# Designing a minibinder against a bacterial TPR protein

The target is a bacterial tetratricopeptide repeat (TPR) protein.

Target sequence: MVTHSSPILTTGTEKEQGDTHGRVDHGSLGTSLHFLGSCLWSVGKYDEARPWFERAVTEAEQGDTHGRVDHGSLKSSLRTLAVCYRRLGRLDDTMKLEERISRI

Starting binder: MSEEEKDNFEIIENGKYPSKLKSPEKAVKILEKGYENMKKILEEPIKKGEKAEEAKMFLRIWKEVIEAVKNGTLKELLEKLKNA

Computed backbone of the complex, before any changes:
């Protein structure tokens, strides 16, 4: 049974030319990934949800089709990831995210 | 909003989603937009054959989630995932 880390979650994260090649609305993608990760979270698959929340943050940071970042959406994704890290007992990572959230 | 619709969206509650995502219609619109954007990201890998079947299955599951939200059956879908 194929299980926890999905290679798809790492596909397309590297950029060699510009963020605008192939124009993608990363904000809506980030929100969608956040939702999908929350589905896994709701059934107790906390460790499996983590990479989805991590990718959601990465996508939210890249912004819309013009590179504009919705900081409200980014803050929401960071909060969810912080909750995830706290549940997993990763308190140092949780605190780092909470500090970052306070500066946005 | 019915208890059934409320249950389908309370799943995200720990994530602190905005209240407008508590509407099935608004959640579907966001998920459909994200789906189209992920298709764009996956177009090149699929054309090259790299993990094409995995990418297609991933997109199929994404659409299945969208349909479950539309039909108010998201909890049932998630219970299947829990037991799979």
């Amino acid at each position: 049974m194929v299980t926890h880390s999905s290679p798809i979650l790492t596909t397309g994260t590297e950029k060699e030319q510009g963020d605008t090649h192939g124009r993608v609305d990363h904000g809506s993608l980030g929100t969608s990934l956040h939702f999908l990760g929350s589905c896994l979270w709701s059934v107790g698959k906390y460790d499996e949800a983590r990479p989805w929340f991590e990718r959601a943050v990465t996508e939210a940071e890249q912004g819309d089709t013009h590179g504009r970042v919705d900081h409200g959406s980014l803050k929401s994704s960071l909060r969810t990831l912080a909750v995830c890290y706290r549940r997993l007992g990763r308190l140092d990572d949780t605190m780092k995210l909470e500090e970052r959230i306070s500066r946005i | 909003m019915s208890e059934e619709e409320k249950d389908n969206f309370e799943i995200i509650e720990n994530g602190k989603y905005p209240s407008k995502l508590k509407s099935p219609e608004k959640a579907v619109k966001i998920l459909e937009k994200g789906y189209e954007n992920m298709k764009k990201i996956l177009e090149e890998p699929i054309k090259k054959g790299e993990k094409a079947e995995e990418a297609k299955m991933f997109l199929r599951i994404w659409k299945e989630v969208i349909e479950a939200v539309k039909n108010g059956t998201l909890k049932e879908l998630l219970e299947k995932l829990k037991n799979a």

All structures and effects described here are predictions from a structural model, and none has been measured.

## K16Y

Predicted binding improves after K16Y. In the binder's second helix, lysine grazes target S76, while tyrosine grazes target V83. Elsewhere, binder E54 gains a hydrogen bond to target S6, and binder L81 meets target M1. The ring's own slight contact hardly explains the gain. This mutant becomes the reference, the design to beat.

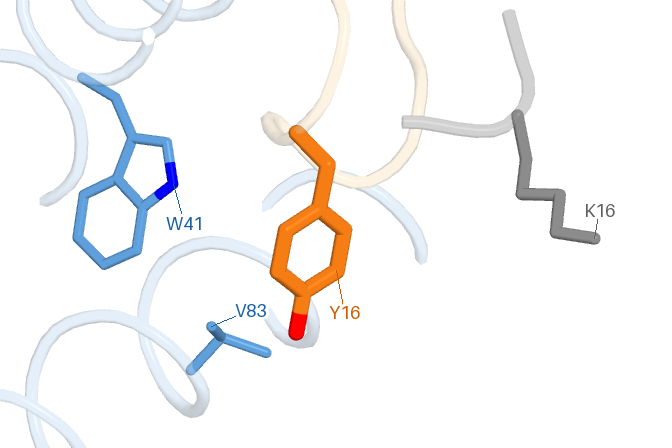
K16Y near target W41 and V83, with the old binder overlaid on the new pose (old side chain gray, new orange, target residues blue). Dashes in these pictures mark polar contacts in a single prediction; the discussion ignores those that don't recur across predictions.

## E13R, E44I and L78I

Consider E13R, E44I and L78I, which together make predicted binding far worse. Neither glutamate has a steady target contact in the reference, while L78, in helix 5, rests on target C39. The model cannot place the mutant reliably, so no single change can be blamed. The reference stays.

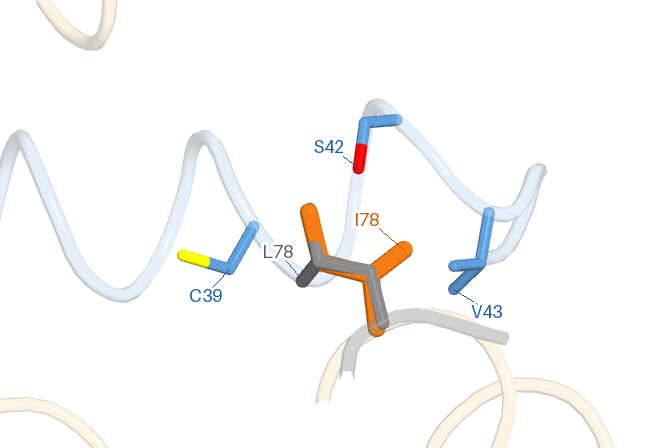
L78I with target C39, S42 and V43.

## K20L, I61F and L74F

With K20L, I61F and L74F, the binder is expected to bind more tightly. L20 reaches target F35, where lysine had no steady partner. In helix 4, I61 only brushes target M1, but F61 lies against target L36, L40 and W52. F74 keeps the leucine's contact with target F35 and adds C39.

The binder shifts, and the added nonpolar contact plausibly helps, although this mutant alone cannot divide the credit. All three changes enter the reference.

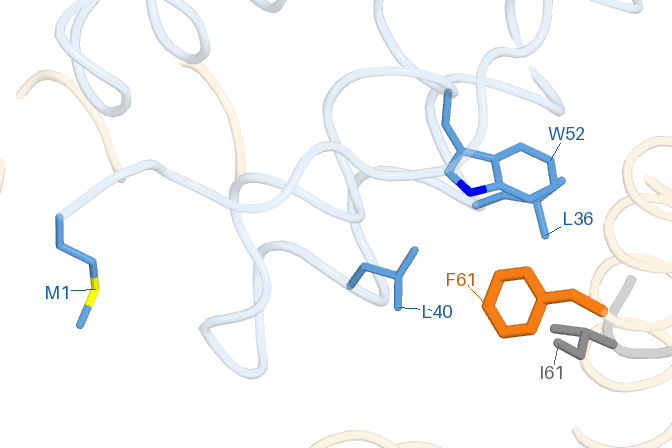
I61F with target M1, L36, L40 and W52.

## F61I

Reversing one of those changes, F61I, sends predicted binding sharply down. Isoleucine touches target M1 and T3 instead of L36, L40 and W52, and binder L21 and V65 lose target F35. This isolates position 61, where the longer aromatic side chain probably fills a hydrophobic space that isoleucine cannot. F61 stays.

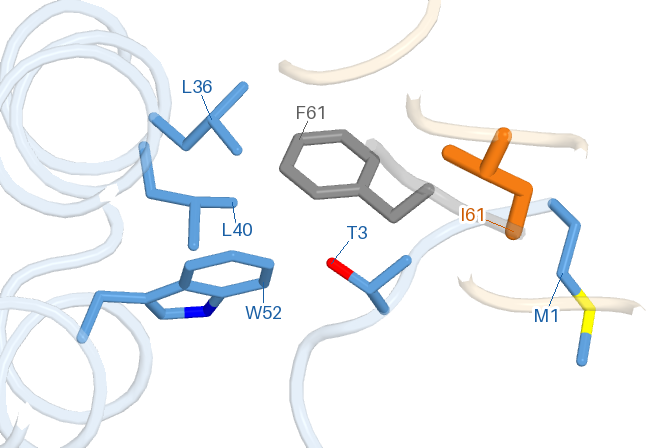
F61I with target M1, T3, L36, L40 and W52.

## M38I

The complex bearing M38I is predicted to be looser than the reference. From helix 3, methionine reaches target L29, L33 and R55. Isoleucine keeps only L29, and the binder moves. Both are hydrophobic, so the likely difference is methionine's length and flexibility. M38 is kept.

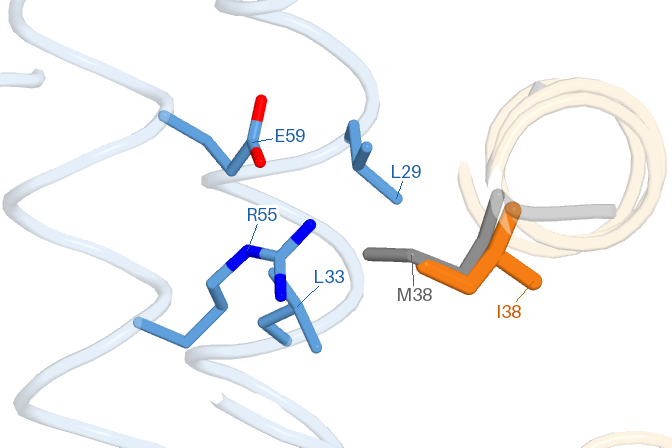
M38I with target L29, L33, R55 and E59.

## G34I

Predicted binding after G34I is much weaker. This helix 3 glycine lightly touches target L29 and S32, and isoleucine only S32. The binder shifts, with its Y17 and L21 both losing target F35. Having no side chain may be what lets the helix sit close, so glycine stays.

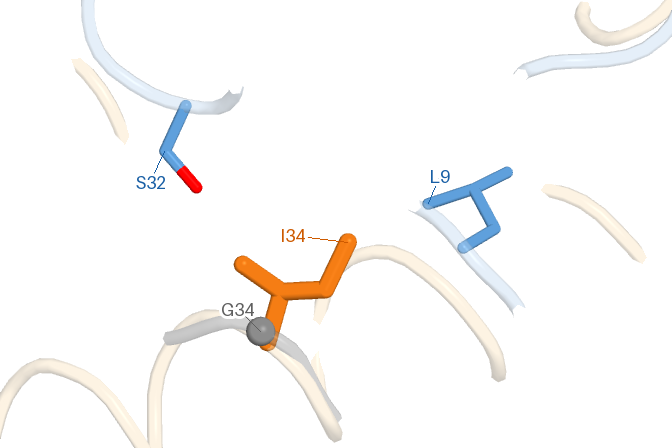
G34I near target L9 and S32, with the old binder overlaid on the new pose.

## K82V

Consider K82V, which the model expects to worsen binding. Both side chains rest on target V43 from helix 5, though the mutant loses the contact between binder I12 and target W41. The local contacts do not explain the decline, and K82 is retained.

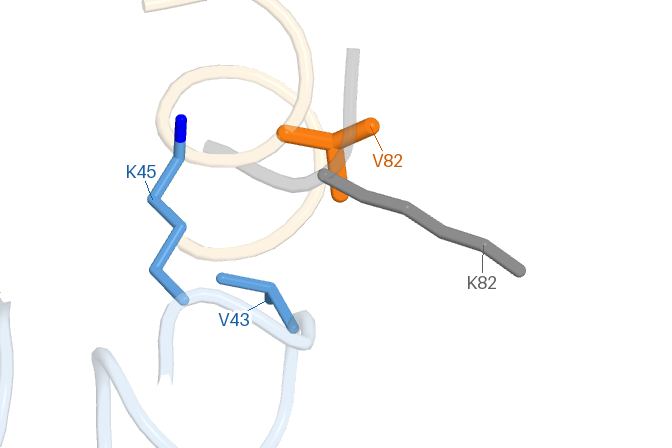
K82V with target V43 and K45.

## L81W

With L81W, the binder is expected to bind less tightly. Tryptophan meets target L40 just as leucine does. Binder E4 gains a salt bridge to target R87, but binder Y17 and L21 lose target F35. The bulky ring may disturb the fit without finding a new partner. L81 stays.

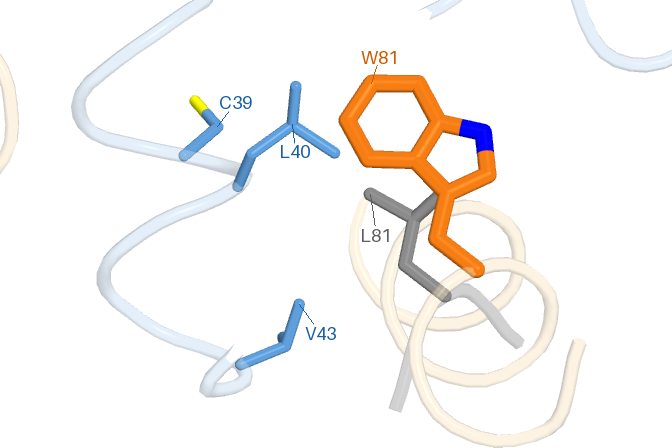
L81W with target C39, L40 and V43.

## N37D

Predicted binding goes up with N37D. In helix 3, asparagine touches target V24 and L29, whereas aspartate touches only V24. Binder K33 also loses its salt bridge to target D25. These losses do not account for the improvement, but D37 joins the reference.

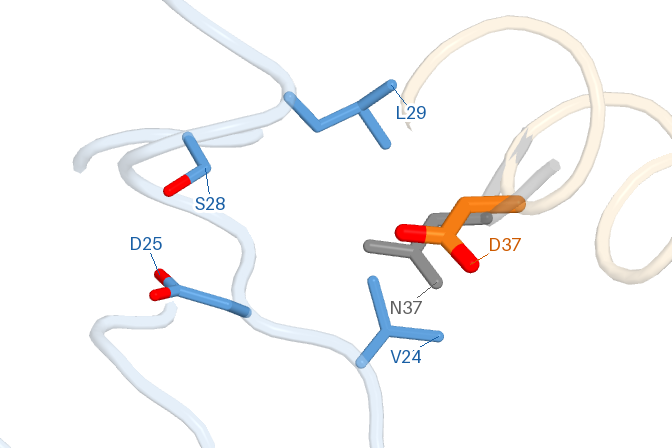
N37D with target V24, D25, S28 and L29.

## I30M

The complex bearing I30M is predicted to be about as tight as the reference. Methionine preserves the backbone hydrogen bond to target S32 and adds packing against T31, S32 and F35. Meanwhile, binder I12 loses target S38 and S42, so gains and losses may cancel. I30 remains.

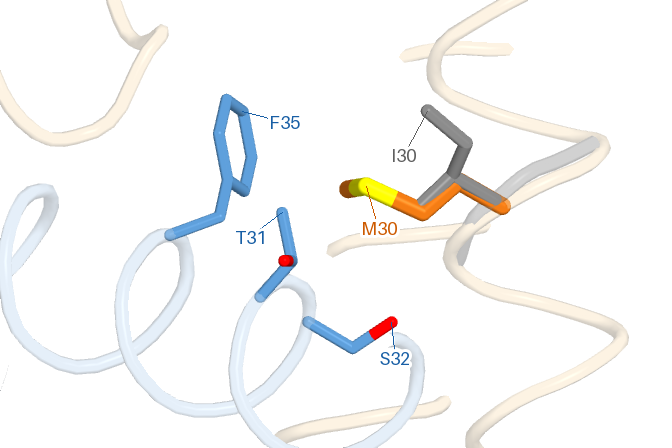
I30M with target T31, S32 and F35.

## E10K, E54N and L81E

Predicted binding after E10K, E54N and L81E is greatly reduced. In helix 1, K10 keeps target V83 but loses R79, which would favor the original negative charge. N54 gives up target P7 and only skims S6. E81 still touches target L40 and forms a salt bridge with K45, but lies near target E48, a like charge. The binder shifts, and any of the three could be responsible. None is kept.

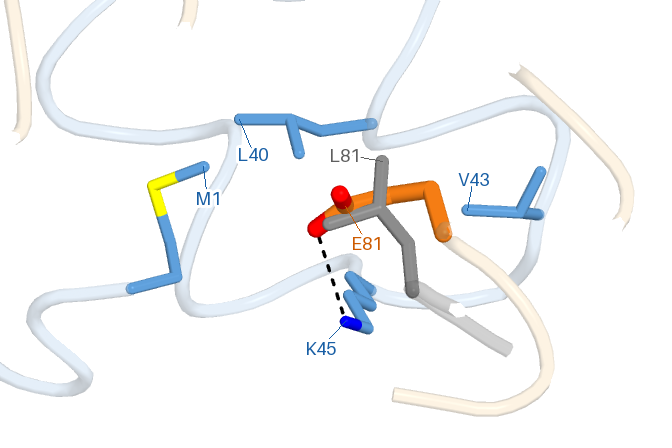
L81E with target M1, L40, V43 and K45.

## E10R, I41V and E54R

Consider E10R, I41V and E54R, which also leave predicted binding far weaker. R10 again loses target R79, the shorter V41 leaves target G12 and just reaches L29, and R54 finds no steady partner. As the binder moves, its D7 loses a salt bridge to target R86. Positive charge may suit this arginine-rich patch poorly, though no change is isolated. The reference is unchanged.

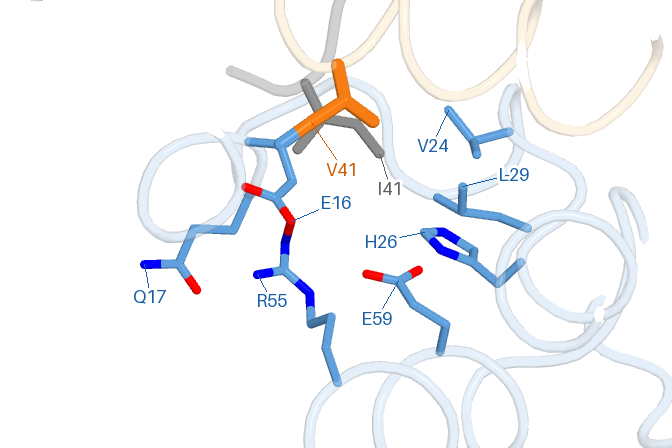
I41V with target E16, Q17, V24, H26, L29, R55 and E59.

## E4K, D37W and K51R

With E4K, D37W and K51R, a looser complex is expected. K4 loses the glutamate's faint contact with target R87. W37 adds target R23 to V24, and R51, in a loop, trades a hydrogen bond to target T10 for packing on P7. The binder shifts, and its D7 loses salt bridges to target R86 and R87, which may outweigh the added packing. All three changes are dropped.

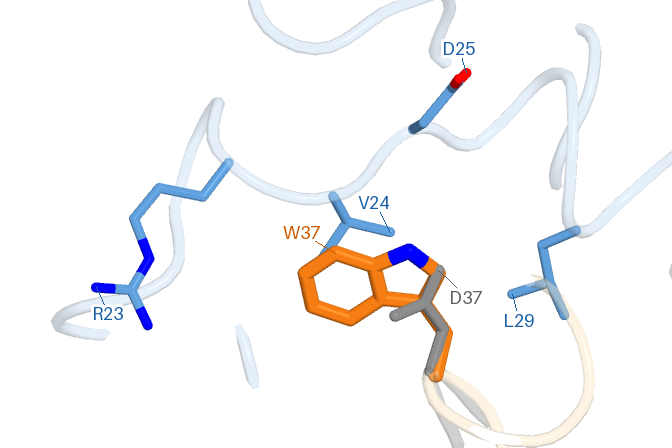
D37W with target R23, V24, D25 and L29.

## M38N, W62L and K82Y

Predicted binding falls steeply with M38N, W62L and K82Y. N38 keeps target L29 and hydrogen-bonds to S32, but loses L33 and R55. In helix 4, W62 spans target L29, S32, L33, L36 and W52, while leucine reaches only L36. Y82 stays on target V43. Shrinking two large hydrophobic side chains is a plausible cause, though neither is tested alone here. The reference stands.

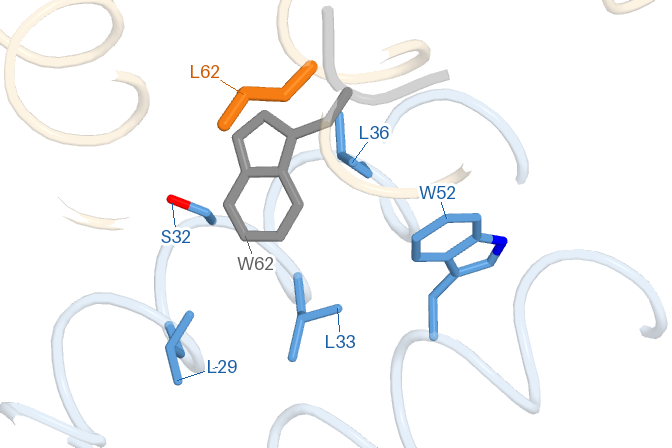
W62L with target L29, S32, L33, L36 and W52.

## Y17G

The complex bearing Y17G is predicted to be much like the reference. In helix 2, tyrosine lies against target F35, S38 and C39, and glycine has no steady contact. The contacts do not explain this tolerance, a reminder that touching the target need not make a residue essential. With no gain, Y17 stays.

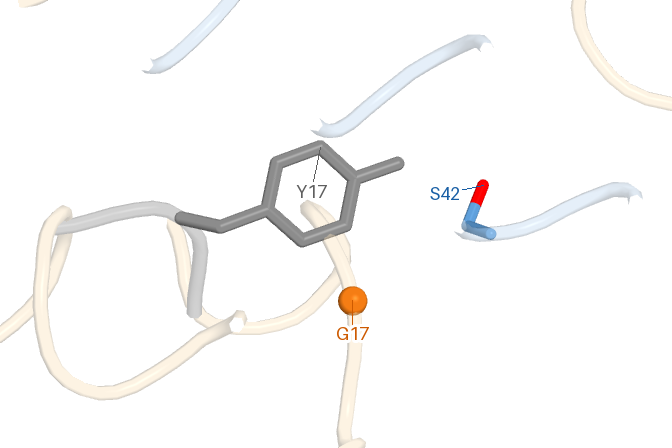
Y17G near target S42, with the old binder overlaid on the new pose.

## E4D, L42F and A55I

Predicted binding after E4D, L42F and A55I is roughly unchanged. D4 turns a faint contact with target R87 into a salt bridge. F42 rests on target T11 as leucine does, and I55 brushes target I8 and T11, where alanine had no steady contact. Binder F58 gains target I8 but loses L9 and P51, perhaps offsetting the additions. None is adopted.

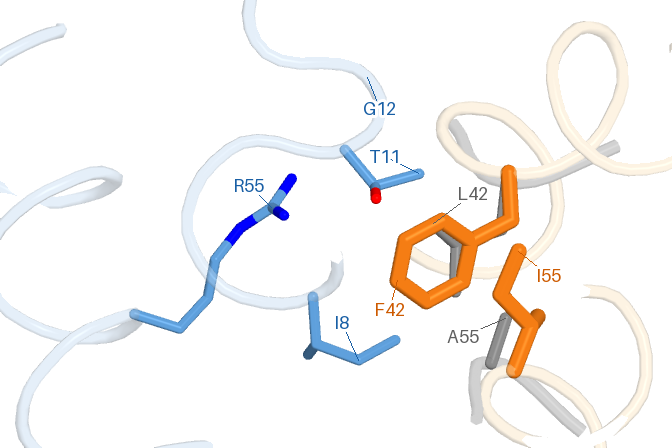
L42F and A55I with target I8, T11, G12 and R55.

## The resulting design

The best design carries K16Y, K20L, N37D, I61F and L74F. It is predicted to bind far better than the starting binder, and the model is confident in its interface.

Final binder: MSEEEKDNFEIIENGYYPSLLKSPEKAVKILEKGYEDMKKILEEPIKKGEKAEEAKMFLRFWKEVIEAVKNGTFKELLEKLKNA

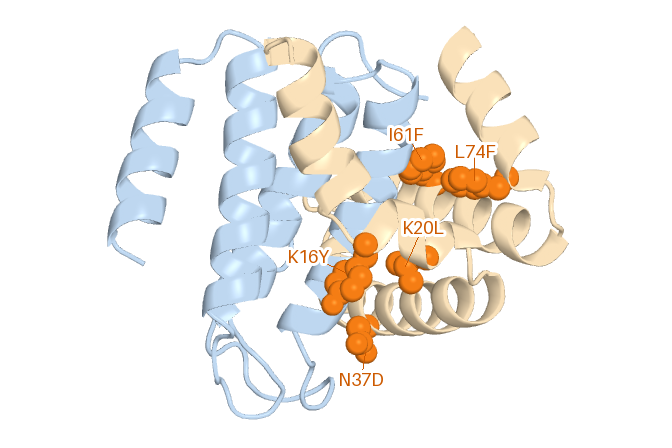
The whole final complex, with the target pale blue, the binder pale orange and changed side chains as orange spheres.

## What this target wants from a binder

The predictions favor well-fitted hydrophobic side chains over target L29, L33, F35, L36, L40 and W52. The clearest binder preferences are aromatic F61, long and flexible M38, and glycine at 34. W62 beside them, and L20 and F74 on target F35, also appear useful, though each was changed only in combination.

Around this core, the model prefers binder Y16, D37 and K82, for reasons the contacts leave unclear, and leucine at 81. Acidic binder D7 and E10 complement target R79, R86 and R87, while binder I11 and I12 cover target W41. Binder positions 17 and 30 seem more forgiving.

The predictions argue against isoleucine at binder positions 34, 38 and 61, valine at 82 and tryptophan at 81. More tentatively, they discourage shrinking W62 or placing positive charge opposite the target's arginines.